The target is a bacterial VOC domain-containing protein.

Target sequence: MSALDSIEIKAFVPAKDYEQSKAFYQDLGFEMCSTSEMVSYFRHGHSAFLLQSFYTKEFAENLMMHLQVKDVEAWWQHVQASGVIERYGVRAEPPQDQPWRMRDFILSDPSGVLWRIGQNI

Starting antibody Fv, with the heavy chain (HC) and light chain (LC) each numbered sequentially: VH: QVQLVQSGAEVKKPGSSVKVSCKASGYTFTTHAISWVRQAPGQGLEWMGRIFPNSGTTNYAQKFQGRVTITADKSTSTAYMELSSLRSEDTAVYYCARSGGKKSGAYALEYWGQGTTVTVSS VL: QSVLTQPPSASGTPGQRVTISCSGSSSNIGYNDVNWYQQLPGTAPKLLIYDNNKRLRGVPDRFSGSKSGTSASLAISGLQSEDEADYYCAAWDYSLKALVFGGGIKLTVL

Backbone model:
Amino acid sequence: MSALDSIEIKAFVPAKDYEQSKAFYQDLGFEMCSTSEMVSYFRHGHSAFLLQSFYTKEFAENLMMHLQVKDVEAWWQHVQASGVIERYGVRAEPPQDQPWRMRDFILSDPSGVLWRIGQNI
Amino acid sequence: QVQLVQSGAEVKKPGSSVKVSCKASGYTFTTHAISWVRQAPGQGLEWMGRIFPNSGTTNYAQKFQGRVTITADKSTSTAYMELSSLRSEDTAVYYCARSGGKKSGAYALEYWGQGTTVTVSS
Amino acid sequence: QSVLTQPPSASGTPGQRVTISCSGSSSNIGYNDVNWYQQLPGTAPKLLIYDNNKRLRGVPDRFSGSKSGTSASLAISGLQSEDEADYYCAAWDYSLKALVFGGGIKLTVL
């Protein structure tokens, strides 16, 4: 069974403007752990994703990322304080309780990828 | 009110470098990207690259990769564009311009500097 | 030459409506909004239209923009002598990873 152990799973997140997206996620507080022309590895604590320079509108606008956090109100305050909403002109809506026992808020990235950032309630 | 004020005209010899400054005022400097656009005499507009001053991230058009360096100094709210290995074809007016942010978007260049004429002649 | 294609010139008489065209591709105009700039002789370009059809504050409502597929248009109704200028379309191109401009079109008011 150890030969089939997994370590982690990561999404490839598209970027209409790869350098803009790198700036966005760093401003948001993700660490860019490595970067190449095609792919950048981003992390925040134990959470990670791969930013790629590949883009189609259909992929970006239909991709949804979920980030589970311990304190959704603190994350909402952080997102507002970071300036990314105004700087990149992205959609954001404040935390609300959801029918699946989570309080979450939404934040789009500059390519139209939707993030739901939430806390179990 | 947003203003971008550029350094004065330059006359340069081929093979040298030029560094043009762009001092921003009327907004928080780190909140918007700064682009550099040039225009040769009688020609159209040509985007050279941009900087995101908060992160320091830069992005250069392929044509200028290796010859252009764009920097920003947060303490003076000033962006710089340096073009090296100058040739006569680099004779142009060089503009800095600020992106629009949430209202007009990341790609609209909402505010422009007055332009800096760079003449390259032997 | 320029990535976005514009005719080199156009003309009209005062009071007429003129339409200025811009042609691109799926990697620029097809996936990204178009912006329009006016440049009067000896001056810096001035943003007129952003997000395909939205006028910047202070731009007269006789200027209007539109986009269809990979093409865009700037229309000027009630043409006036001060509208004589160069006009540029622009869009982000995700394949070139650059902001691209049209070659510019010189509008003459006869």

All structures and binding outcomes here are computed predictions, not measurements.

The first step combines HC Thr57Tyr, LC Asn32Trp and LC Tyr94Phe. Originally, the threonine rests against target Glu19 and Ala23, the asparagine grazes target Lys16, and the tyrosine lies against target Lys16 and Tyr55. The variant's predicted affinity comes out far behind that of the starting design, which remains the running best. No reliable pose emerges, so crowding by the enlarged side chains is only a possibility.

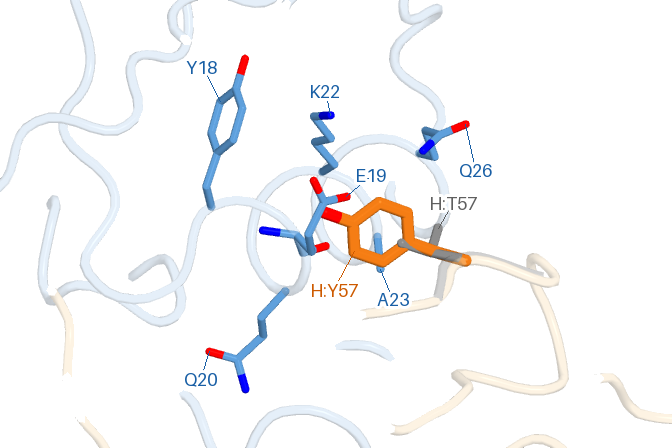
HC Thr57Tyr overlaid on the earlier pose, with the old side chain gray, the new one orange and target residues, including Glu19 and Ala23, blue. Here and below, any dashes link polar atoms that lie close in one sampled model; a bond that most other predictions lack is treated as absent in the text.

HC Phe52His alters a CDR-H2 ring that contacts target Gln20, Ala23 and Tyr88. With it in place, the binder is predicted to roughly match the running best, and the mutation is not kept. Histidine still meets Gln20 and Ala23 but no longer Tyr88, suggesting that this last contact contributes little from here.

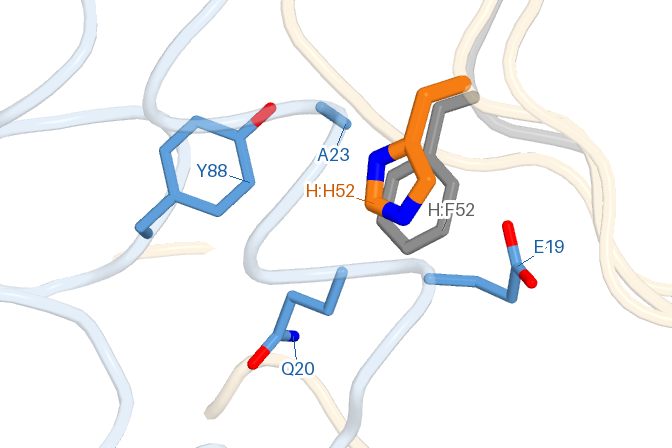
HC Phe52His beside target Gln20, Ala23 and Tyr88.

The next step evaluates HC Arg50Lys, where arginine forms a salt bridge with target Asp17. This variant is expected to bind far more weakly than the running best and is set aside. It cannot be placed on the target with confidence. Positive charge alone seems insufficient, perhaps because the bridge needs arginine's reach and forked guanidinium group.

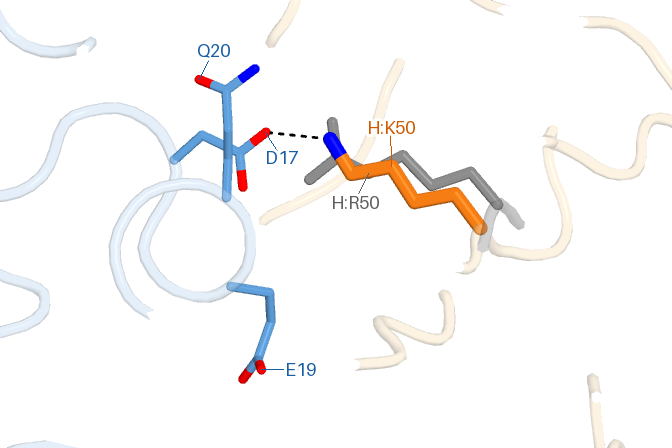
HC Arg50Lys near target Asp17, Glu19 and Gln20.

HC Ala106Val changes a CDR-H3 residue that only brushes target Gln20. The variant shows greatly improved predicted binding and becomes the running best. Valine settles against target Tyr88, and its branched, nonpolar side chain probably fills space beside the ring that alanine leaves empty.

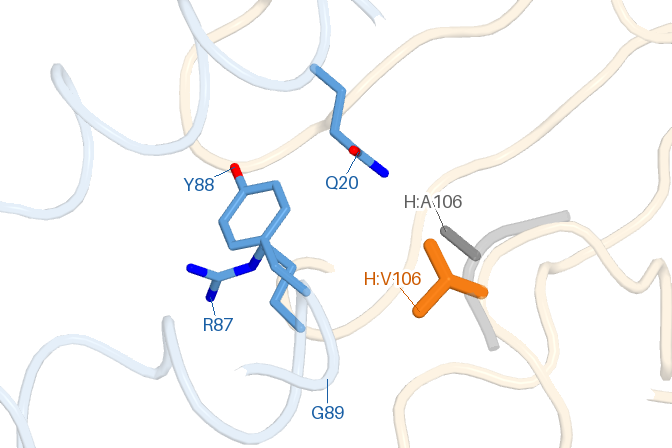
HC Ala106Val beside target Gln20 and Tyr88.

HC Tyr107Arg replaces a CDR-H3 tyrosine that hydrogen-bonds to target Asp17 and Gln20 while leaning on Asp17. Taken on its own, it appears to strongly disfavor modelled binding and is dropped. Arginine keeps the Gln20 bond and forms a salt bridge with Asp17, but brings its positive charge close to target Lys16. Repulsion and the loss of ring packing may outweigh the bridge. Contacts also shift elsewhere, with HC Phe52 leaving target Tyr88.

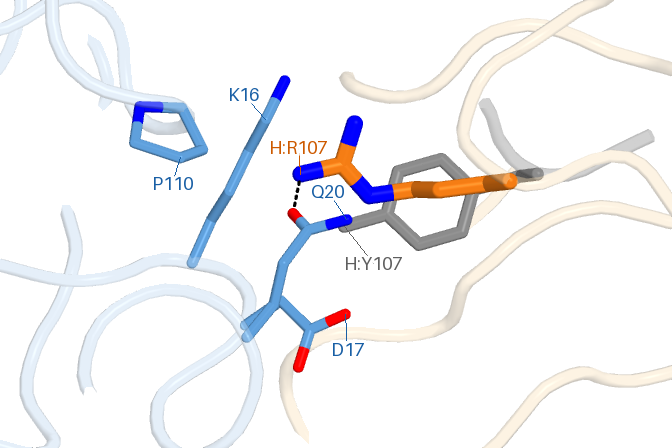
HC Tyr107Arg among target Lys16, Asp17 and Gln20.

HC Asn59Phe, Lys102Arg and Tyr107Phe are then made together. The asparagine touches target Glu19, and the tyrosine bonds to target Asp17 and Gln20. The lysine lies along target Ile85, Glu86 and Gly89, sharing a main-chain hydrogen bond with Glu86. Computed affinity falls far behind the running best, which stands. Removing the tyrosine hydroxyl is a plausible cost, but there is no dependable pose and the mutations' effects cannot be separated.

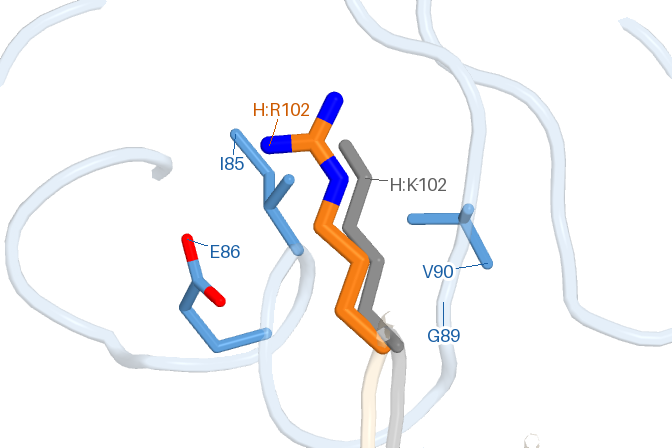
HC Lys102Arg overlaid on the earlier pose, beside target Ile85, Glu86 and Gly89.

LC Asn32Trp is next made alone, at the CDR-L1 position that grazes target Lys16. With it in place, the binder is predicted to underperform the running best by a wide margin, so asparagine stays. The pose is again uncertain, possibly because the bulky indole does not fit. This mutation could account for the first step's result, although that does not clear HC Thr57Tyr.

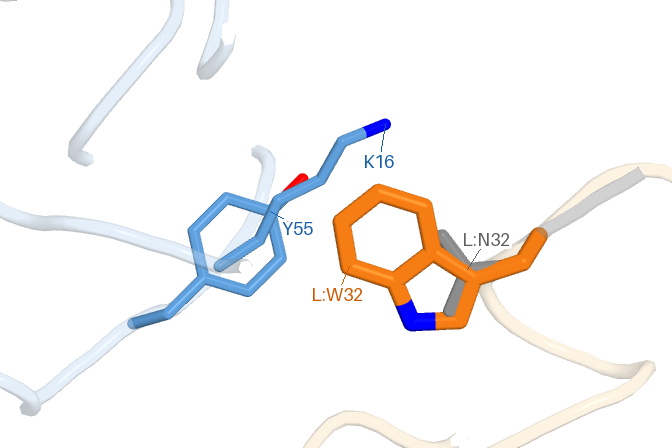
LC Asn32Trp overlaid on the earlier pose, near target Lys16 and Tyr55.

The following step evaluates HC Val106Phe, where valine contacts target Tyr88. This binder is expected to bind far more weakly than the running best, and valine is retained. Phenylalanine touches both Tyr88 and Gln20 of the target, so the contacts do not explain the loss. With alanine and phenylalanine both behind valine, the site may suit an intermediate size.

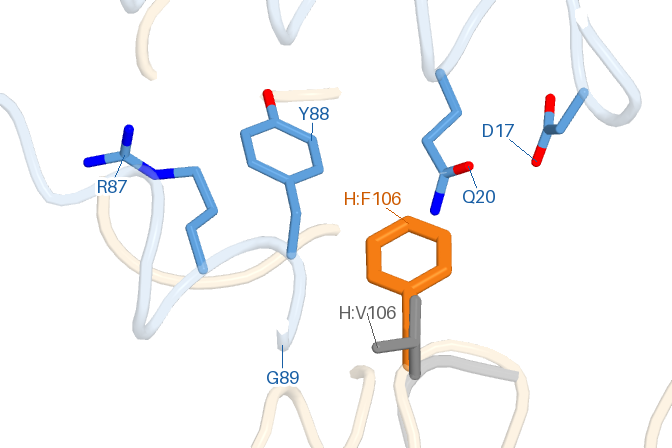
HC Val106Phe beside target Gln20 and Tyr88.

HC Tyr107Asn puts a short amide in place of the ring that engages target Asp17 and Gln20. The variant shows sharply reduced predicted binding and is not carried forward. Asparagine holds Gln20 but loses Asp17, and HC Phe52 again leaves target Tyr88. As with arginine, a polar group seems unable to stand in for a ring lying against Asp17.

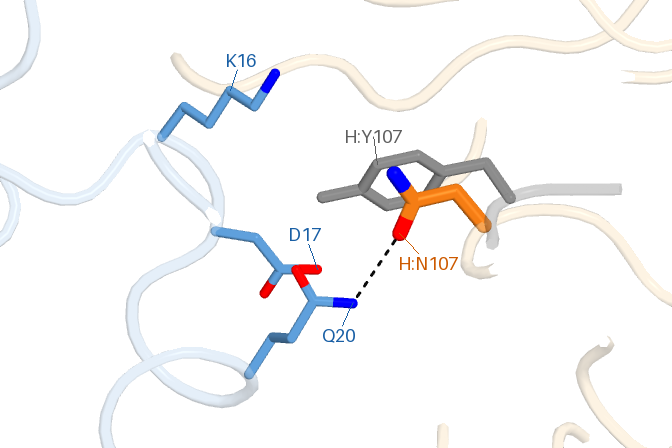
HC Tyr107Asn among target Lys16, Asp17 and Gln20.

LC Tyr31Asp changes a CDR-L1 residue that rests on target Tyr55. By itself, it appears to favor modelled binding, and it joins the running best. Aspartate contacts target Lys57 instead. A negative charge may suit the neighborhood of that lysine, although no salt bridge is seen.

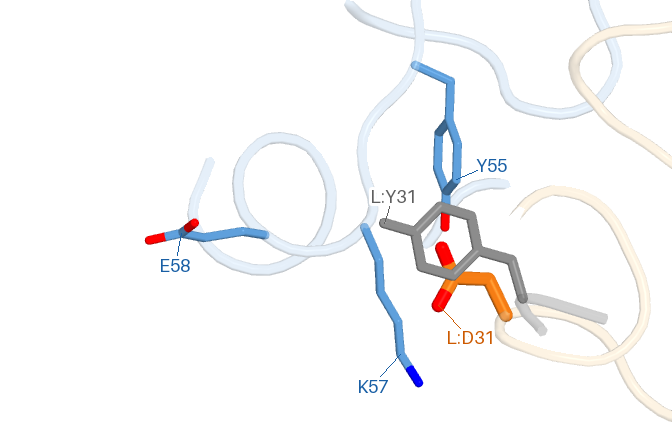
LC Tyr31Asp near target Tyr55, Lys57 and Glu58.

The next step combines HC Thr31Asn, HC Gly101Ser and LC Lys97Gln. The old residues make only glancing contact, the threonine with target Arg87, the glycine with target Glu86 and Arg87, and the lysine with target Glu37 and Ser53. Predicted affinity comes out ahead of the running best, and all three mutations are kept. HC Asn31 now hydrogen-bonds to target Arg87, HC Ser101 to target Glu86, and LC Gln97 to the backbone of target Lys16 and Tyr18. HC Lys102 also gains a bond to the backbone of target Val90, while leaving Ile85. The added polar pairing probably explains the gain, but no single mutation can be credited.

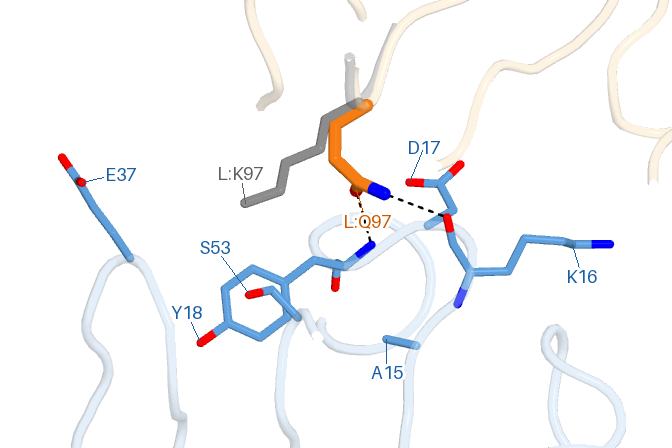
LC Lys97Gln near target Lys16, Tyr18, Glu37 and Ser53.

LC Tyr94Phe, now made alone, removes the hydroxyl from a CDR-L3 ring lying against target Lys16 and Tyr55. With it in place, the binder is predicted to be about level with the running best, which keeps tyrosine. Phenylalanine preserves the same packing, so the hydroxyl seems dispensable.

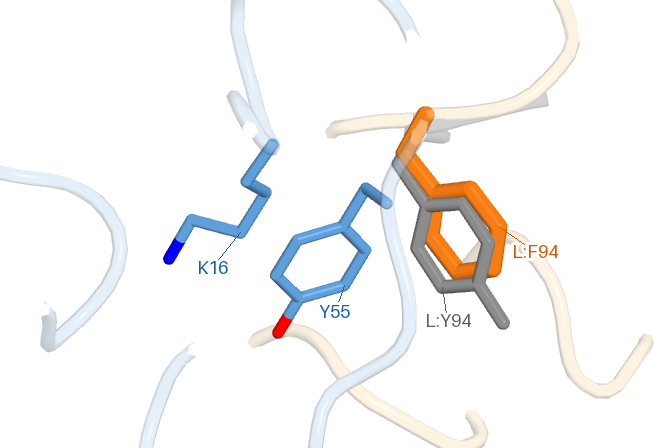
LC Tyr94Phe beside target Lys16 and Tyr55.

HC Thr30Glu is evaluated at a CDR-H1 position whose backbone hydrogen-bonds to target Arg87. This variant is expected to bind about as strongly as the running best and is not adopted. The bond persists, presumably because a main-chain interaction depends little on the side chain.

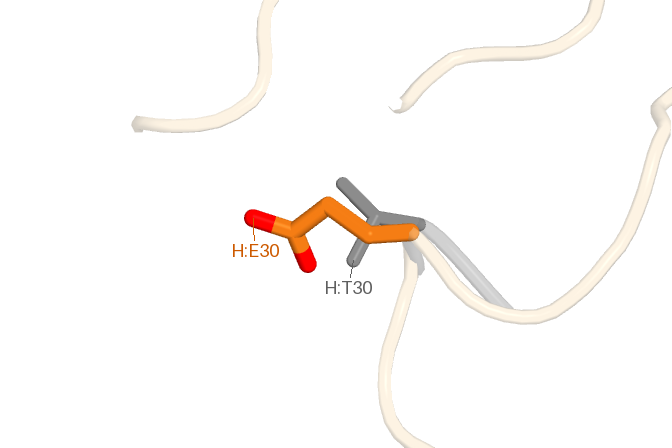
HC Thr30Glu, with no target residue close enough to be drawn.

HC Arg50Ser, Val106Ile and Tyr107Ala together alter the salt bridge to target Asp17, the contact with target Tyr88, and the hydrogen bonds to target Asp17 and Gln20. The variant shows greatly reduced computed binding and is discarded. No trustworthy pose is available. Stripping away partners of Asp17 is the likely cause, and the effect of isoleucine itself remains unknown.

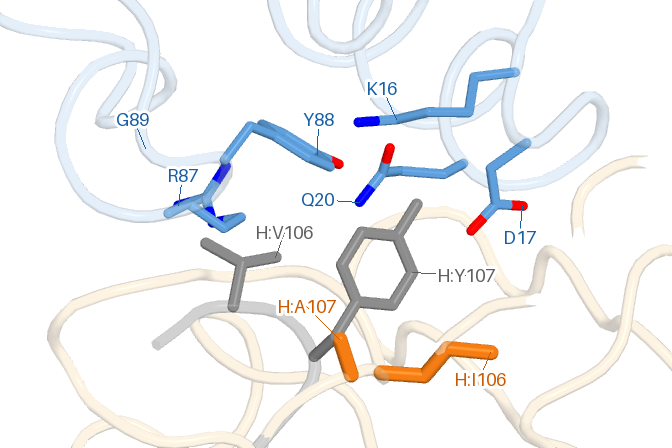
HC Val106Ile and Tyr107Ala overlaid on the earlier pose, near target Asp17, Gln20 and Tyr88.

HC Arg50His returns to the arginine paired with target Asp17. In isolation, it appears to strongly disfavor predicted binding, so arginine stays. Histidine hardly reaches Asp17, and HC Ser101 and Lys102 lose their hydrogen bonds to target Glu86. Shorter and mostly uncharged, it probably cannot sustain a bridge for which even lysine seems inadequate.

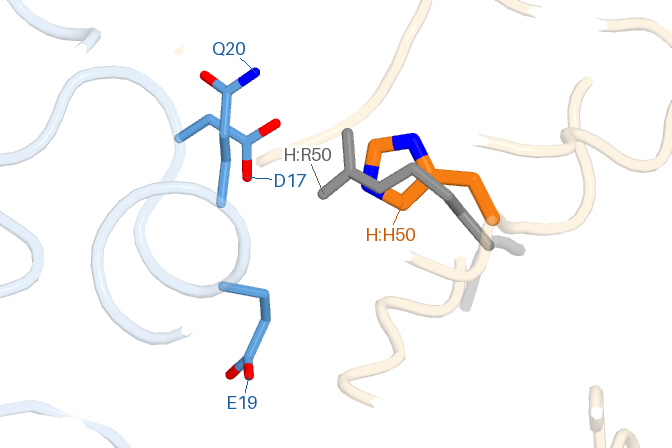
HC Arg50His near target Asp17, Glu19 and Gln20.

Another step joins HC Asn31Asp, HC Tyr107Asn and LC Tyr94Ser. The asparagine bonds to target Arg87, the HC tyrosine bonds to target Asp17 and Gln20, and the LC tyrosine touches target Lys16 and Tyr55. Modelled affinity comes out behind the running best, which is unchanged. HC Asp31 forms a salt bridge with Arg87, and LC Ser94 bonds to the Lys16 backbone but leaves Tyr55. HC Asn107 again misses Asp17, and hydrogen bonds to target Glu86 disappear. These losses plausibly outweigh the new interactions.

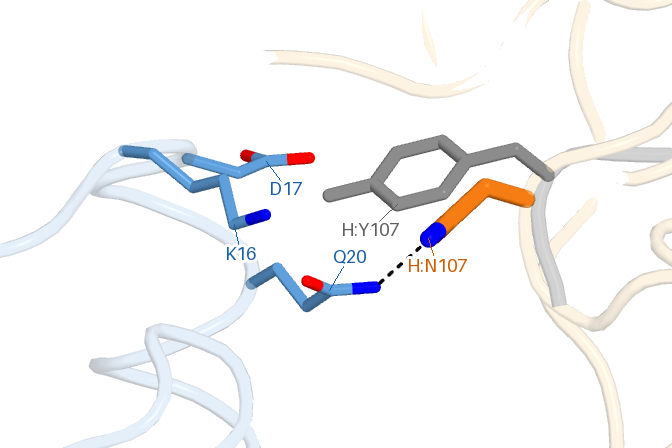
HC Tyr107Asn with target Lys16, Asp17 and Gln20.

HC Tyr107Asn is also combined with LC Tyr94Asp and LC Ser95Arg. The HC tyrosine engages target Asp17 and Gln20, the LC tyrosine meets target Lys16 and Tyr55, and the serine has no consistent partner. With these in place, the binder is predicted to underperform the running best, and none is kept. LC Asp94 retains the tyrosine's neighbors, while LC Arg95 finds no lasting contact. HC Asn107 holds only Gln20, and bonds to target Glu86 are again lost, which may explain the decline.

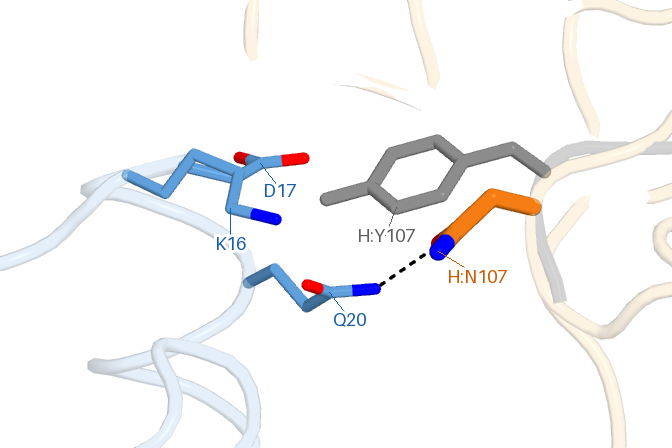
HC Tyr107Asn near target Lys16, Asp17 and Gln20.

The overall best design carries HC Thr31Asn, Gly101Ser and Ala106Val with LC Tyr31Asp and Lys97Gln. It is predicted to bind far better than the starting design, and its interface is modelled with confidence.

Its sequence: VH: QVQLVQSGAEVKKPGSSVKVSCKASGYTFTNHAISWVRQAPGQGLEWMGRIFPNSGTTNYAQKFQGRVTITADKSTSTAYMELSSLRSEDTAVYYCARSGSKKSGVYALEYWGQGTTVTVSS VL: QSVLTQPPSASGTPGQRVTISCSGSSSNIGDNDVNWYQQLPGTAPKLLIYDNNKRLRGVPDRFSGSKSGTSASLAISGLQSEDEADYYCAAWDYSLQALVFGGGIKLTVL

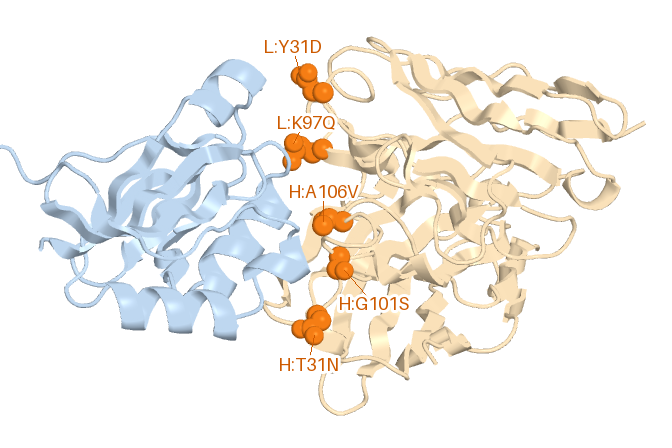
The final complex, with the target pale blue, the binder pale orange and the side chains that differ from the start as orange spheres.

The predictions favor a binder built around target Asp17, with arginine at HC 50 for the salt bridge and tyrosine at HC 107 to pack there and hydrogen-bond to both Asp17 and Gln20. LC Trp92 also lies against Asp17, though it is never varied. Target Tyr88 is best served by a compact hydrophobic residue, valine, at HC 106, and the surface near target Lys57 by aspartate over tyrosine at LC 31. Neutral polar residues at HC 31, HC 101 and LC 97 are favored as a group, bonding respectively to target Arg87, Glu86 and the backbone around Lys16.

There is some latitude for glutamate at HC 30, histidine at HC 52 and phenylalanine at LC 94. The predictions argue against large aromatics at HC 106 or LC 32, and against replacing HC Arg50 or Tyr107, even with a residue that keeps the charge or adds a salt bridge.